# Reshaping a nanobody against a FeoA family protein

The target is a FeoA family protein from Intrasporangium calvum.

Target sequence: MNLIGLTRRSQPDTQPPAGSDHPSAPTPGSDRSPTLARHPLGSTVVLATPRLGTAAIRRLGELGLRSGTEVVILHRTAGRGRVIATGTTRIALDRATLDAWPAEVAR

Starting nanobody, numbered sequentially along the chain: DVQLVESGGGLVQPGGSLRLSCAASESIFSGRIMAWYRQGPGEQRELVAVIFPGGNPNYADSVKGRFTISRDNAKNMVYLLMSNLRPEDTAVYYCNRSNREPWGQGTQVTVSS

Computed backbone of the complex, before any changes:
């Protein structure tokens, strides 16, 4: 079980306004759904927005991998990558991309 | 409450075939990706096959070409047709919606020469 969160500005954590009178610096980990690297193999998850540059996000979206897409984490590849599946395709992702990609457990 | 029931396992010779069935409650099944998992003795449960609500399947490499997953959405049923069975396919087989509680009791498949 690993998890924990998803937002920038998100919320079981106690982010007291009282201690910070400015917009906070981004809190590392404050948006903390576990990444695609951390969910168990065989899980179904819903992709959040990856922490990648705009061009990479666009290319992944053209492959059908957008925020809100439900995917299954099928198996590992060499180099600590994973294959994920949508309803239409299978895509191998390297470890760096997996580590940059929050996802929530599907309902 | 019994929400998942697997059946159809048994003892079979190598090269044989079995068809597994999974009856799921509507609350588990409806609109969901469903999958089969298996667990051999002393091993962790591993994904075998998945099927999306629209009927598109995906398979673990070890079973591709030998196993076929299917679903009947009107009956809330998932099936696994297993062909050309091998001793390494020996396991308890489970169906599940997302590798999550609740789990059924599973159905034992034993492939023995």
């Amino acid at each position: 079980m690993n998890l924990i969160g998803l937002t920038r500005r998100s919320q079981p954590d106690t982010q007291p306004p009282a201690g910070s009178d400015h917009p906070s610096a981004p809190t590392p980990g404050s948006d903390r759904s576990p990444t695609l690297a951390r969910h168990p193999l065989g899980s179904t998850v819903v992709l959040a927005t990856p922490r990648l540059g705009t061009a990479a996000i666009r290319r992944l979206g053209e492959l059908g991998l957008r925020s809100g897409t439900e995917v299954v984490i099928l198996h590992r590849t060499a180099g600590r990558g994973r294959v994920i599946a949508t309803g239409t395709t299978r895509i191998a992702l390297d470890r760096a991309t997996l580590d940059a990609w929050p996802a929530e457990v599907a309902r | 409450d019994v929400q998942l029931v697997e059946s159809g396992g048994g003892l079979v010779q190598p090269g044989g075939s079995l068809r597994l069935s999974c009856a799921a409650s509507e609350s588990i099944f409806s609109g969901r990706i469903m999958a089969w998992y298996r667990q051999g003795p002393g091993e962790q449960r591993e994904l075998v096959a998945v099927i999306f609500p629209g009927g598109n399947p995906n398979y673990a490499d070890s079973v591709k070409g030998r196993f076929t997953i299917s679903r009947d959405n009107a009956k809330n049923m998932v099936y696994l047709l297993m062909s050309n069975l091998r001793p390494e396919d020996t396991a308890v087989y489970y169906c599940n919606r997302s590798n999550r509680e609740p789990w059924g009791q599973g159905t034992q498949v034993t492939v023995s020469s």

All structures and binding effects here are computed predictions rather than measurements.

## 1. N56I+Y59M

The calculation is about indifferent to N56I+Y59M in CDR2, so the starting design remains the parent. Ile56 keeps Asn56's contact with target Gly87 and also reaches Thr88. Target Arg90, which Tyr59 only grazed, gains a hydrogen bond from the Met59 backbone and a salt bridge with binder Asp61. Binder Phe52 leaves target Val72, however, perhaps offsetting these gains.

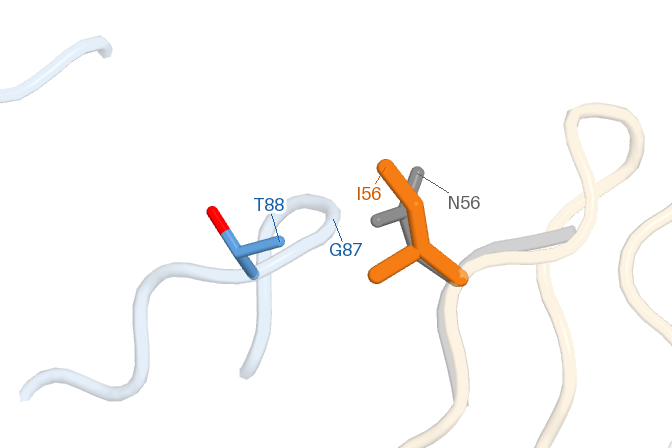
N56I beside target Gly87 and Thr88, with the old side chain gray, the new one orange and the target residues blue. Dashes in these pictures mark polar contacts in a single prediction; the text follows the consensus of the predictions, so the two can differ.

## 2. F52S

F52S, also in CDR2, is strongly disfavored. The parent's Phe52 rests against target Val72, Thr86 and Gly87, whereas the mutant has no reliably predicted binding position. Serine is probably too small and polar to cover this patch.

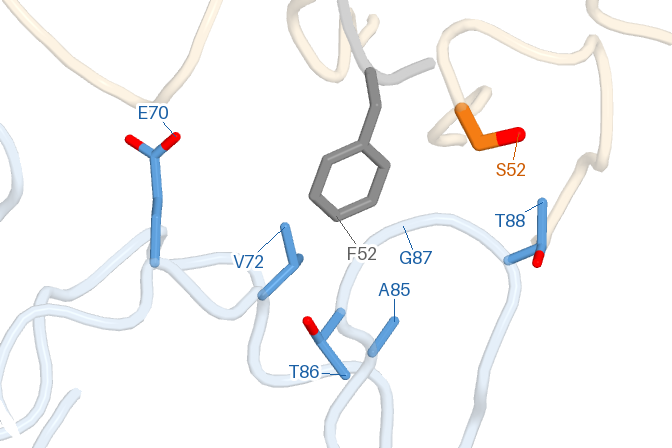
F52S near target Val72, Thr86 and Gly87.

## 3. F52R+N56Y+Y59N

The calculation heavily disfavors F52R+N56Y+Y59N. No dependable complex emerges once these CDR2 residues, which faced target Val72, Gly87 and Arg90, are replaced. Trading the Phe52 ring for a flexible, charged chain is a plausible cause, though the swaps cannot be separated.

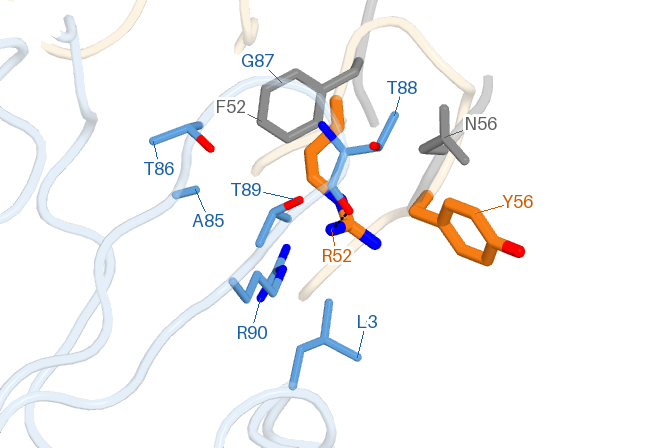
F52R and N56Y by the target stretch from Ala85 to Arg90.

## 4. N58D

N58D in CDR2 is essentially neutral and is not kept. Asn58 lay against target Leu74 and Arg90. Aspartate leaves Leu74 but forms a salt bridge with Arg90, as does binder Asp61, and binder Phe52 reaches target Ala85. Meanwhile, binder Ser98 loses its hydrogen bond to target Thr44, so gains and losses may cancel.

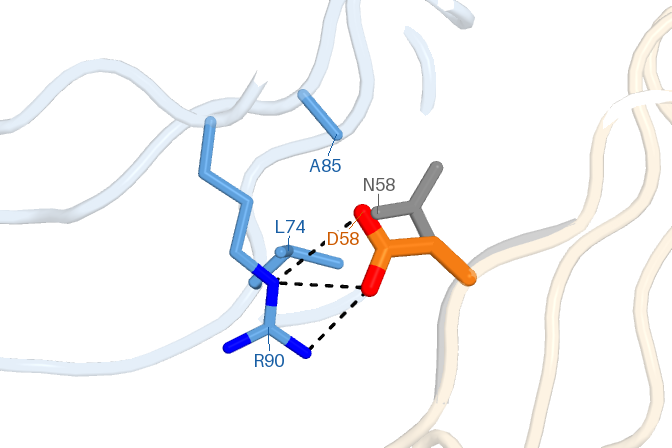
N58D near target Leu74 and Arg90, with the parent laid onto the mutant's pose.

## 5. F52S+N99Q+R100W

F52S+N99Q+R100W is disfavored by a wide margin. In the parent's CDR3, Asn99 and Arg100 hydrogen-bond to the backbones of target Leu41 and Ala106, but the mutant cannot be placed with confidence. F52S does this on its own, so little can be learned about the other swaps.

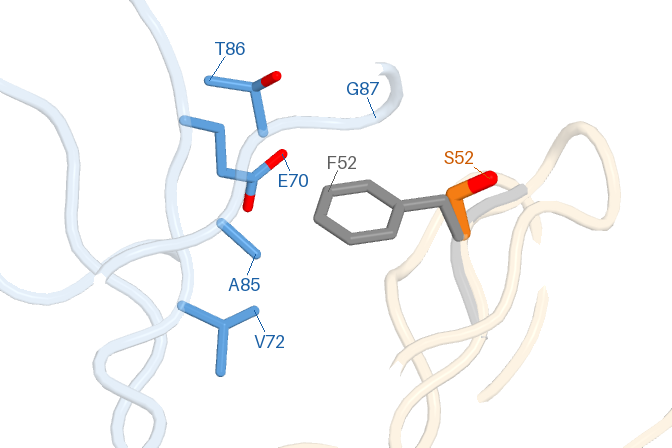
F52S overlaid on the parent's pose near target Val72 and Thr86.

## 6. F52N+R97T+R100W

The calculation strongly disfavors F52N+R97T+R100W. It finds no convincing arrangement for the complex. Binder Arg97 only brushed target Thr44, so losing the Phe52 ring seems a likelier explanation, although either CDR3 swap could contribute.

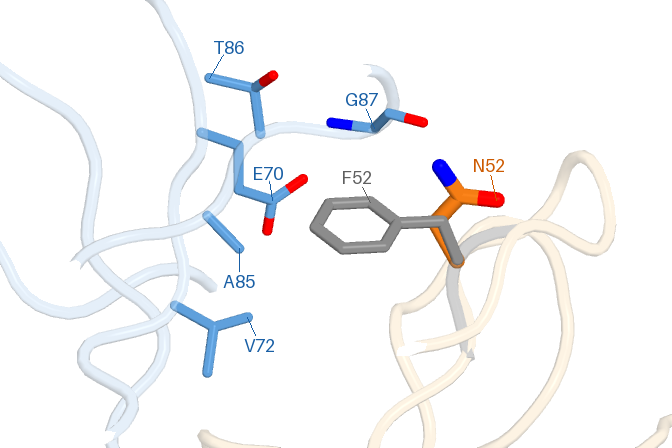
F52N on the parent's pose, beside target Val72, Ala85 and Gly87.

## 7. F52I+Y59N

F52I+Y59N comes out heavily disfavored. Its position on the target is uncertain. Isoleucine is hydrophobic, but its branched shape may not replace a flat ring across target Val72, Thr86 and Gly87. The role of Y59N, near target Arg90, is unresolved.

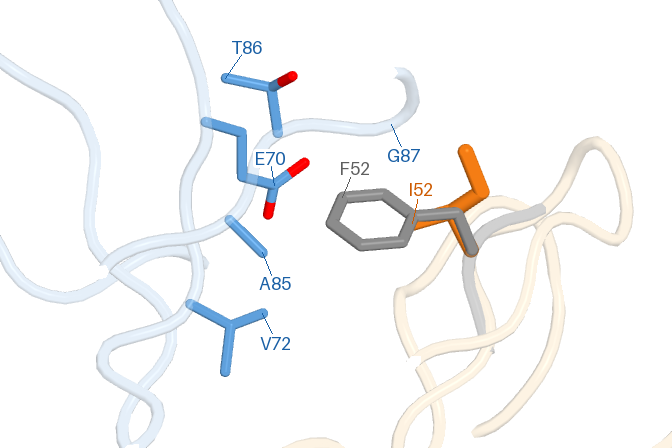
F52I superimposed on the parent's pose by target Val72, Thr86 and Gly87.

## 8. I33D+Y59F+R100K

I33D+Y59F+R100K, which alters all three CDRs, is strongly disfavored. Binder Ile33 sat against target Thr44, Glu70 and Val72, and the mutant yields no trustworthy complex. Aspartate would remove nonpolar surface and put a negative charge beside Glu70, making it a stronger suspect than the two conservative swaps.

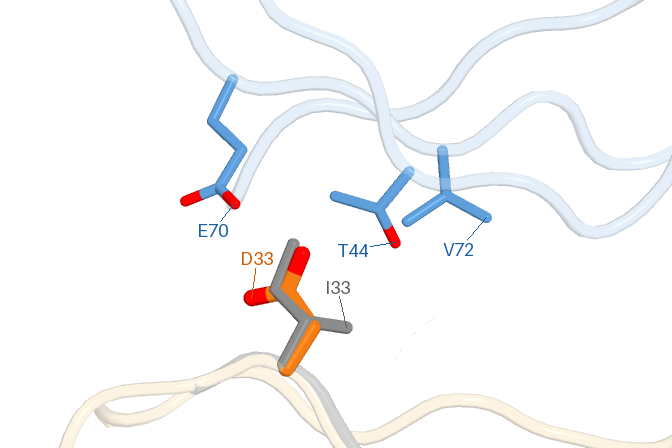
I33D on the parent's pose, facing target Thr44, Glu70 and Val72.

## 9. Y59P

The calculation sharply disfavors Y59P in CDR2. Tyr59 hardly meets target Arg90, yet the mutant has no well-defined binding mode. Methionine was tolerated here in mutant 1, which suggests a backbone problem: proline restricts the chain's shape and lacks an amide hydrogen.

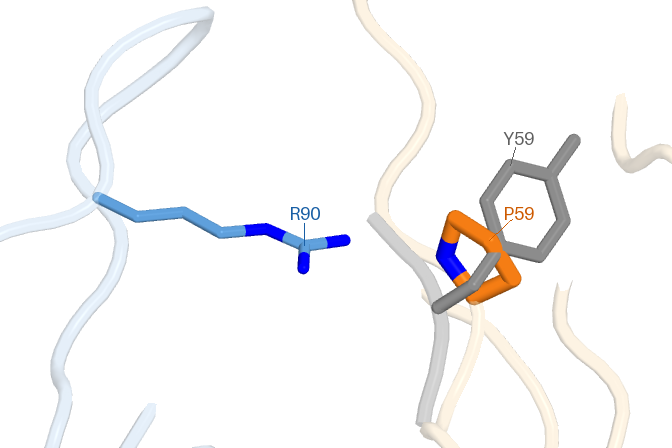
Y59P next to target Arg90.

## 10. R100E

R100E in CDR3 is favored and becomes the parent. Arg100 leaned on target Val105 and hydrogen-bonded to the Ala106 backbone, while Glu100 scarcely reaches either. The gains lie elsewhere: binder Arg32 forms a salt bridge with target Glu70, binder Phe52 meets target Ala85, and the binder's Arg97 backbone bonds to target Thr44. The charge reversal may let the nanobody settle into a better fit.

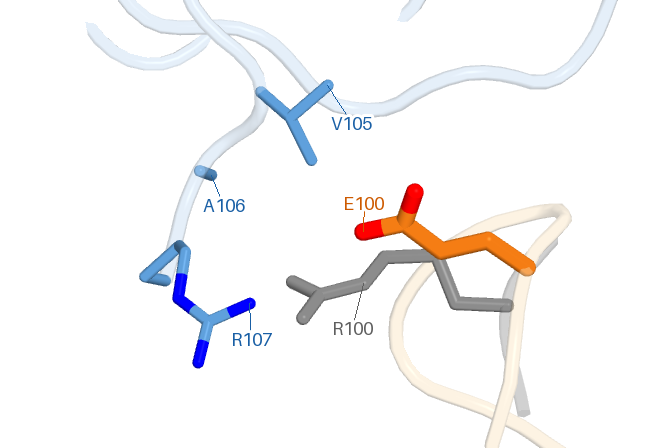
R100E alongside target Val105, Ala106 and Arg107.

## 11. N99Y

The calculation favors N99Y in CDR3, and the swap is carried forward. Asn99 touched target Gly42 and bonded to the Leu41 backbone. Tyr99 lies against Pro40 and Gly42, pairing its own backbone with that of Gly42. Binder Glu100 now touches target Pro40 and hydrogen-bonds to His39 and Ser43. Aromatic rings often fit well against proline and glycine, which may explain the improvement.

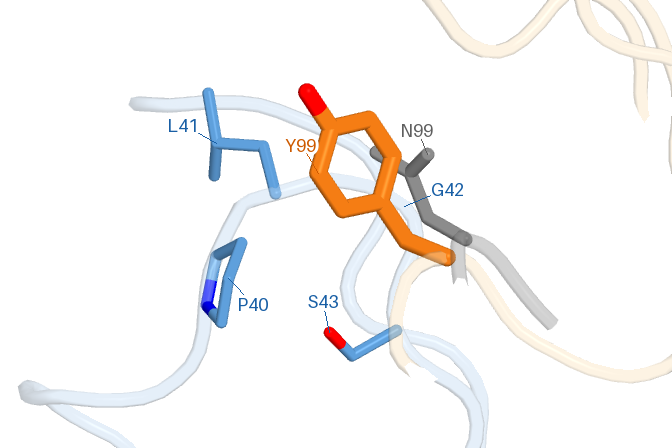
N99Y at target Pro40, Leu41, Gly42 and Ser43.

## 12. F52V+R97E+S98R

F52V+R97E+S98R is greatly disfavored. No reliable complex is predicted, and two regions could be responsible. Valine shrinks the CDR2 side chain that spanned target Val72 and Ala85 to Gly87, while the CDR3 swaps change charge and size at residues that hydrogen-bonded to target Thr44.

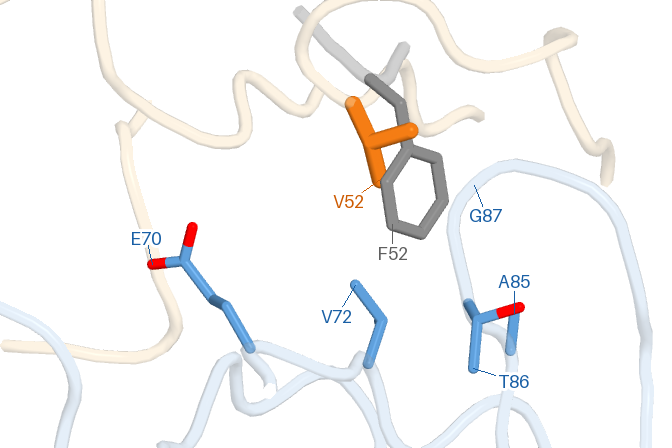
F52V laid onto the parent's pose near target Val72 and Ala85 to Gly87.

## 13. G31K+N58F+E101S

G31K+N58F+E101S is favored, and all three swaps join the parent. Asn58 touched target Leu74, whereas Phe58 also lies against Arg90. Lys31 in CDR1 and Ser101 in CDR3 make no lasting target contact, and their predecessors made only marginal ones.

Elsewhere, binder Ile33 reaches target Val71, binder Glu100 rests on target His39, and binder Lys64 no longer sits near the like-charged Arg90. The new ring offers the most direct explanation, but no mutant isolates it.

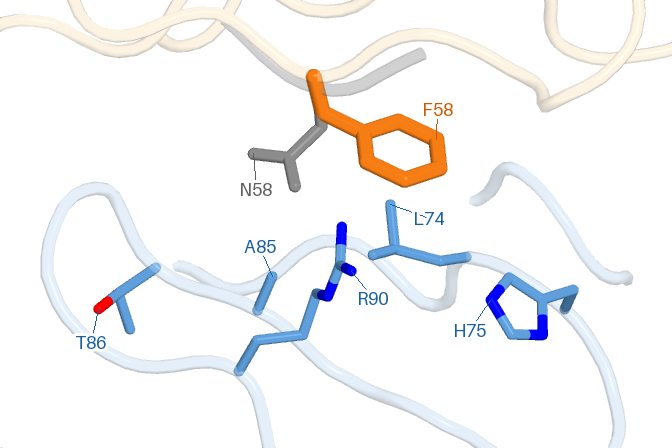
N58F among target Leu74, His75 and Arg90.

## 14. I33F

The calculation strongly disfavors I33F in CDR1. Phe33 retains contact with target Thr44 and Val72 but loses Glu70 and Val71. Binder Val50 also leaves Val72, and binder Glu100 stops resting on target His39. The ring is probably too bulky for a space that suits isoleucine.

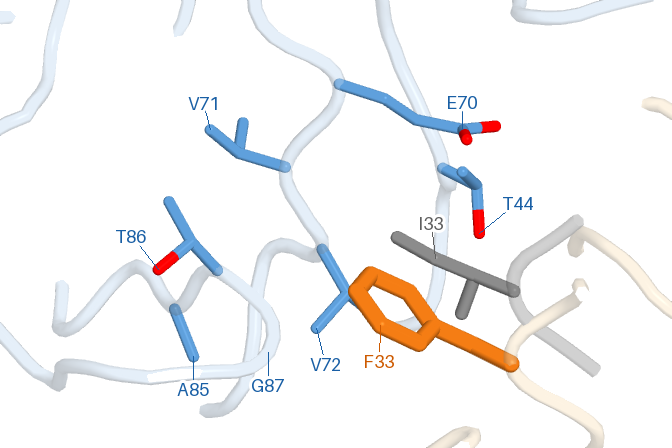
I33F facing target Thr44, Glu70, Val71 and Val72.

## 15. F52L

F52L is disfavored. Of the target patch under Phe52, leucine keeps only Ala85. Binder Asn56 and Arg97 also lose their hydrogen bonds to the backbones of target Gly87 and Arg107. New contacts from binder Val50 to target Leu74 and from binder Pro57 to target Arg90 apparently do not compensate. Hydrophobicity alone seems insufficient here.

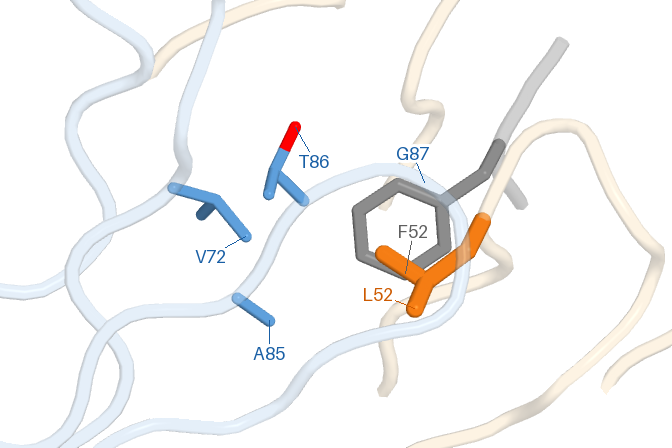
F52L beside target Val72, Ala85, Thr86 and Gly87.

## 16. M34L+N56S

The calculation favors M34L+N56S, making it the parent. Neither methionine nor leucine at CDR1 position 34 holds a target contact, and Ser56 preserves Asn56's hydrogen bond to the target's Gly87 backbone. What is new is a salt bridge from binder Arg97 to target Glu70. The effect may be indirect, and the contacts do not show which swap causes it.

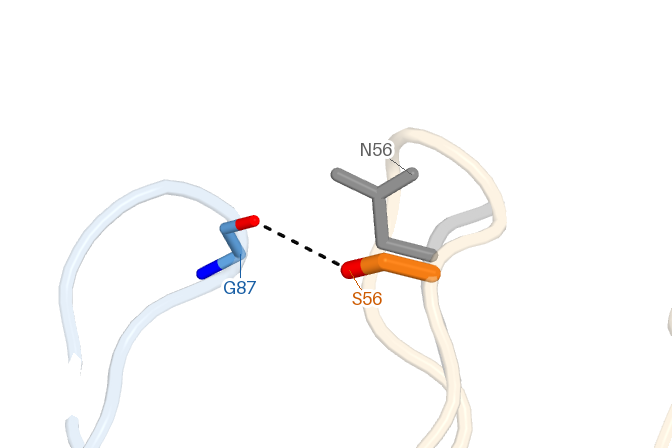
N56S next to target Gly87.

## 17. V50R+S56G+S98T

V50R+S56G+S98T is heavily disfavored. The mutant finds no clear seat on the target, and any swap could be responsible. In CDR2, arginine brings bulk and charge where Val50 met target Val72, and glycine removes the hydroxyl that bonded to target Gly87. In CDR3, threonine adds a methyl group close to target Thr44.

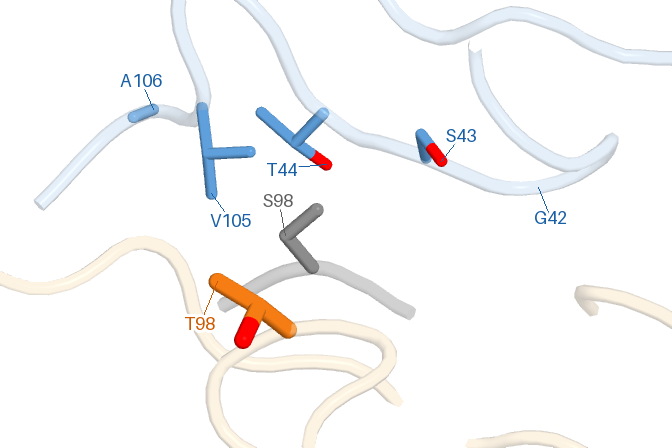
S98T near target Ser43, Thr44 and Ala106.

## 18. S98N

S98N in CDR3 is disfavored by a large margin. Asn98 keeps serine's packing and hydrogen bond at target Thr44, even adding a bond to the Ala106 backbone. However, binder Arg97 loses its links to target Thr44 and Glu70, and binder Tyr99 loses its backbone pairing with target Gly42. The larger side chain probably nudges its neighbors out of place.

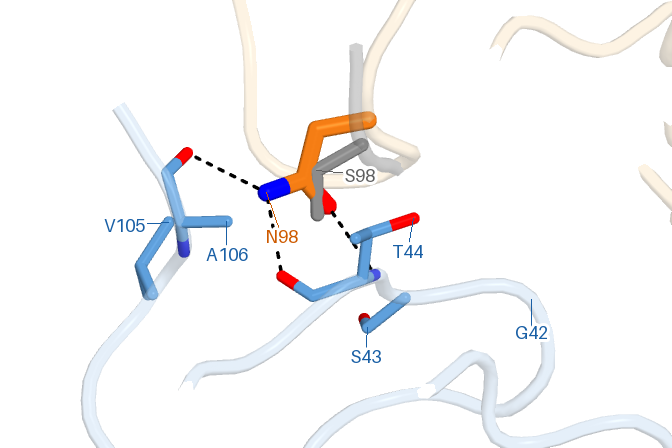
S98N amid target Gly42, Thr44 and Ala106.

## What this target wants from a binder

The best design is mutant 16, which carries G31K+M34L+N56S+N58F+N99Y+R100E+E101S and is strongly favored over the start by the calculation.

Final sequence: DVQLVESGGGLVQPGGSLRLSCAASESIFSKRILAWYRQGPGEQRELVAVIFPGGSPFYADSVKGRFTISRDNAKNMVYLLMSNLRPEDTAVYYCNRSYESPWGQGTQVTVSS

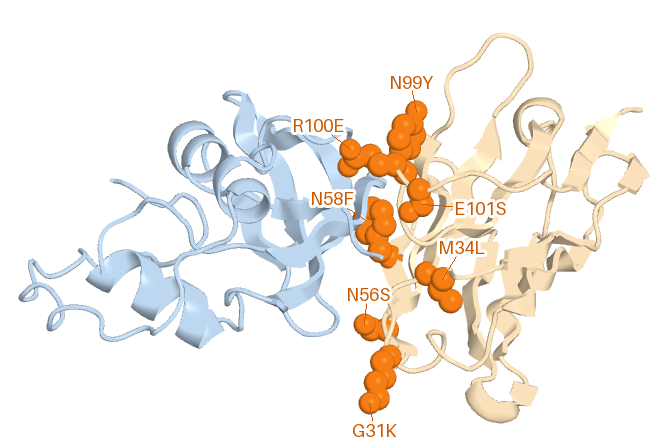
The final complex, with the target pale blue, the binder pale orange and the side chains that differ from the start as orange spheres.

The predictions favor a closely fitted hydrophobic group around target Val72, made of binder Ile33, Val50 and Phe52. Position 52 appears to need its ring, since every mutant replacing it is disfavored, while position 33 prefers isoleucine to phenylalanine. Nearby, the best design lays Phe58 against target Leu74, His75 and Arg90 and bonds a small polar Ser56 to target Gly87, though both arrived with other swaps.

In CDR3, the predictions favor aromatic Tyr99 and acidic Glu100 along target His39 to Ser43, where framework Tyr37 also holds Gly42. A small Ser98 bonds to target Thr44 and seems to leave room for binder Arg97, which joins Arg32 in pairing with target Glu70.

The swaps to avoid are those that remove the ring at 52, add bulk at 33 or 98, or put proline at 59. Charges at 33 and 50 also look risky, although they appear only in combined mutants.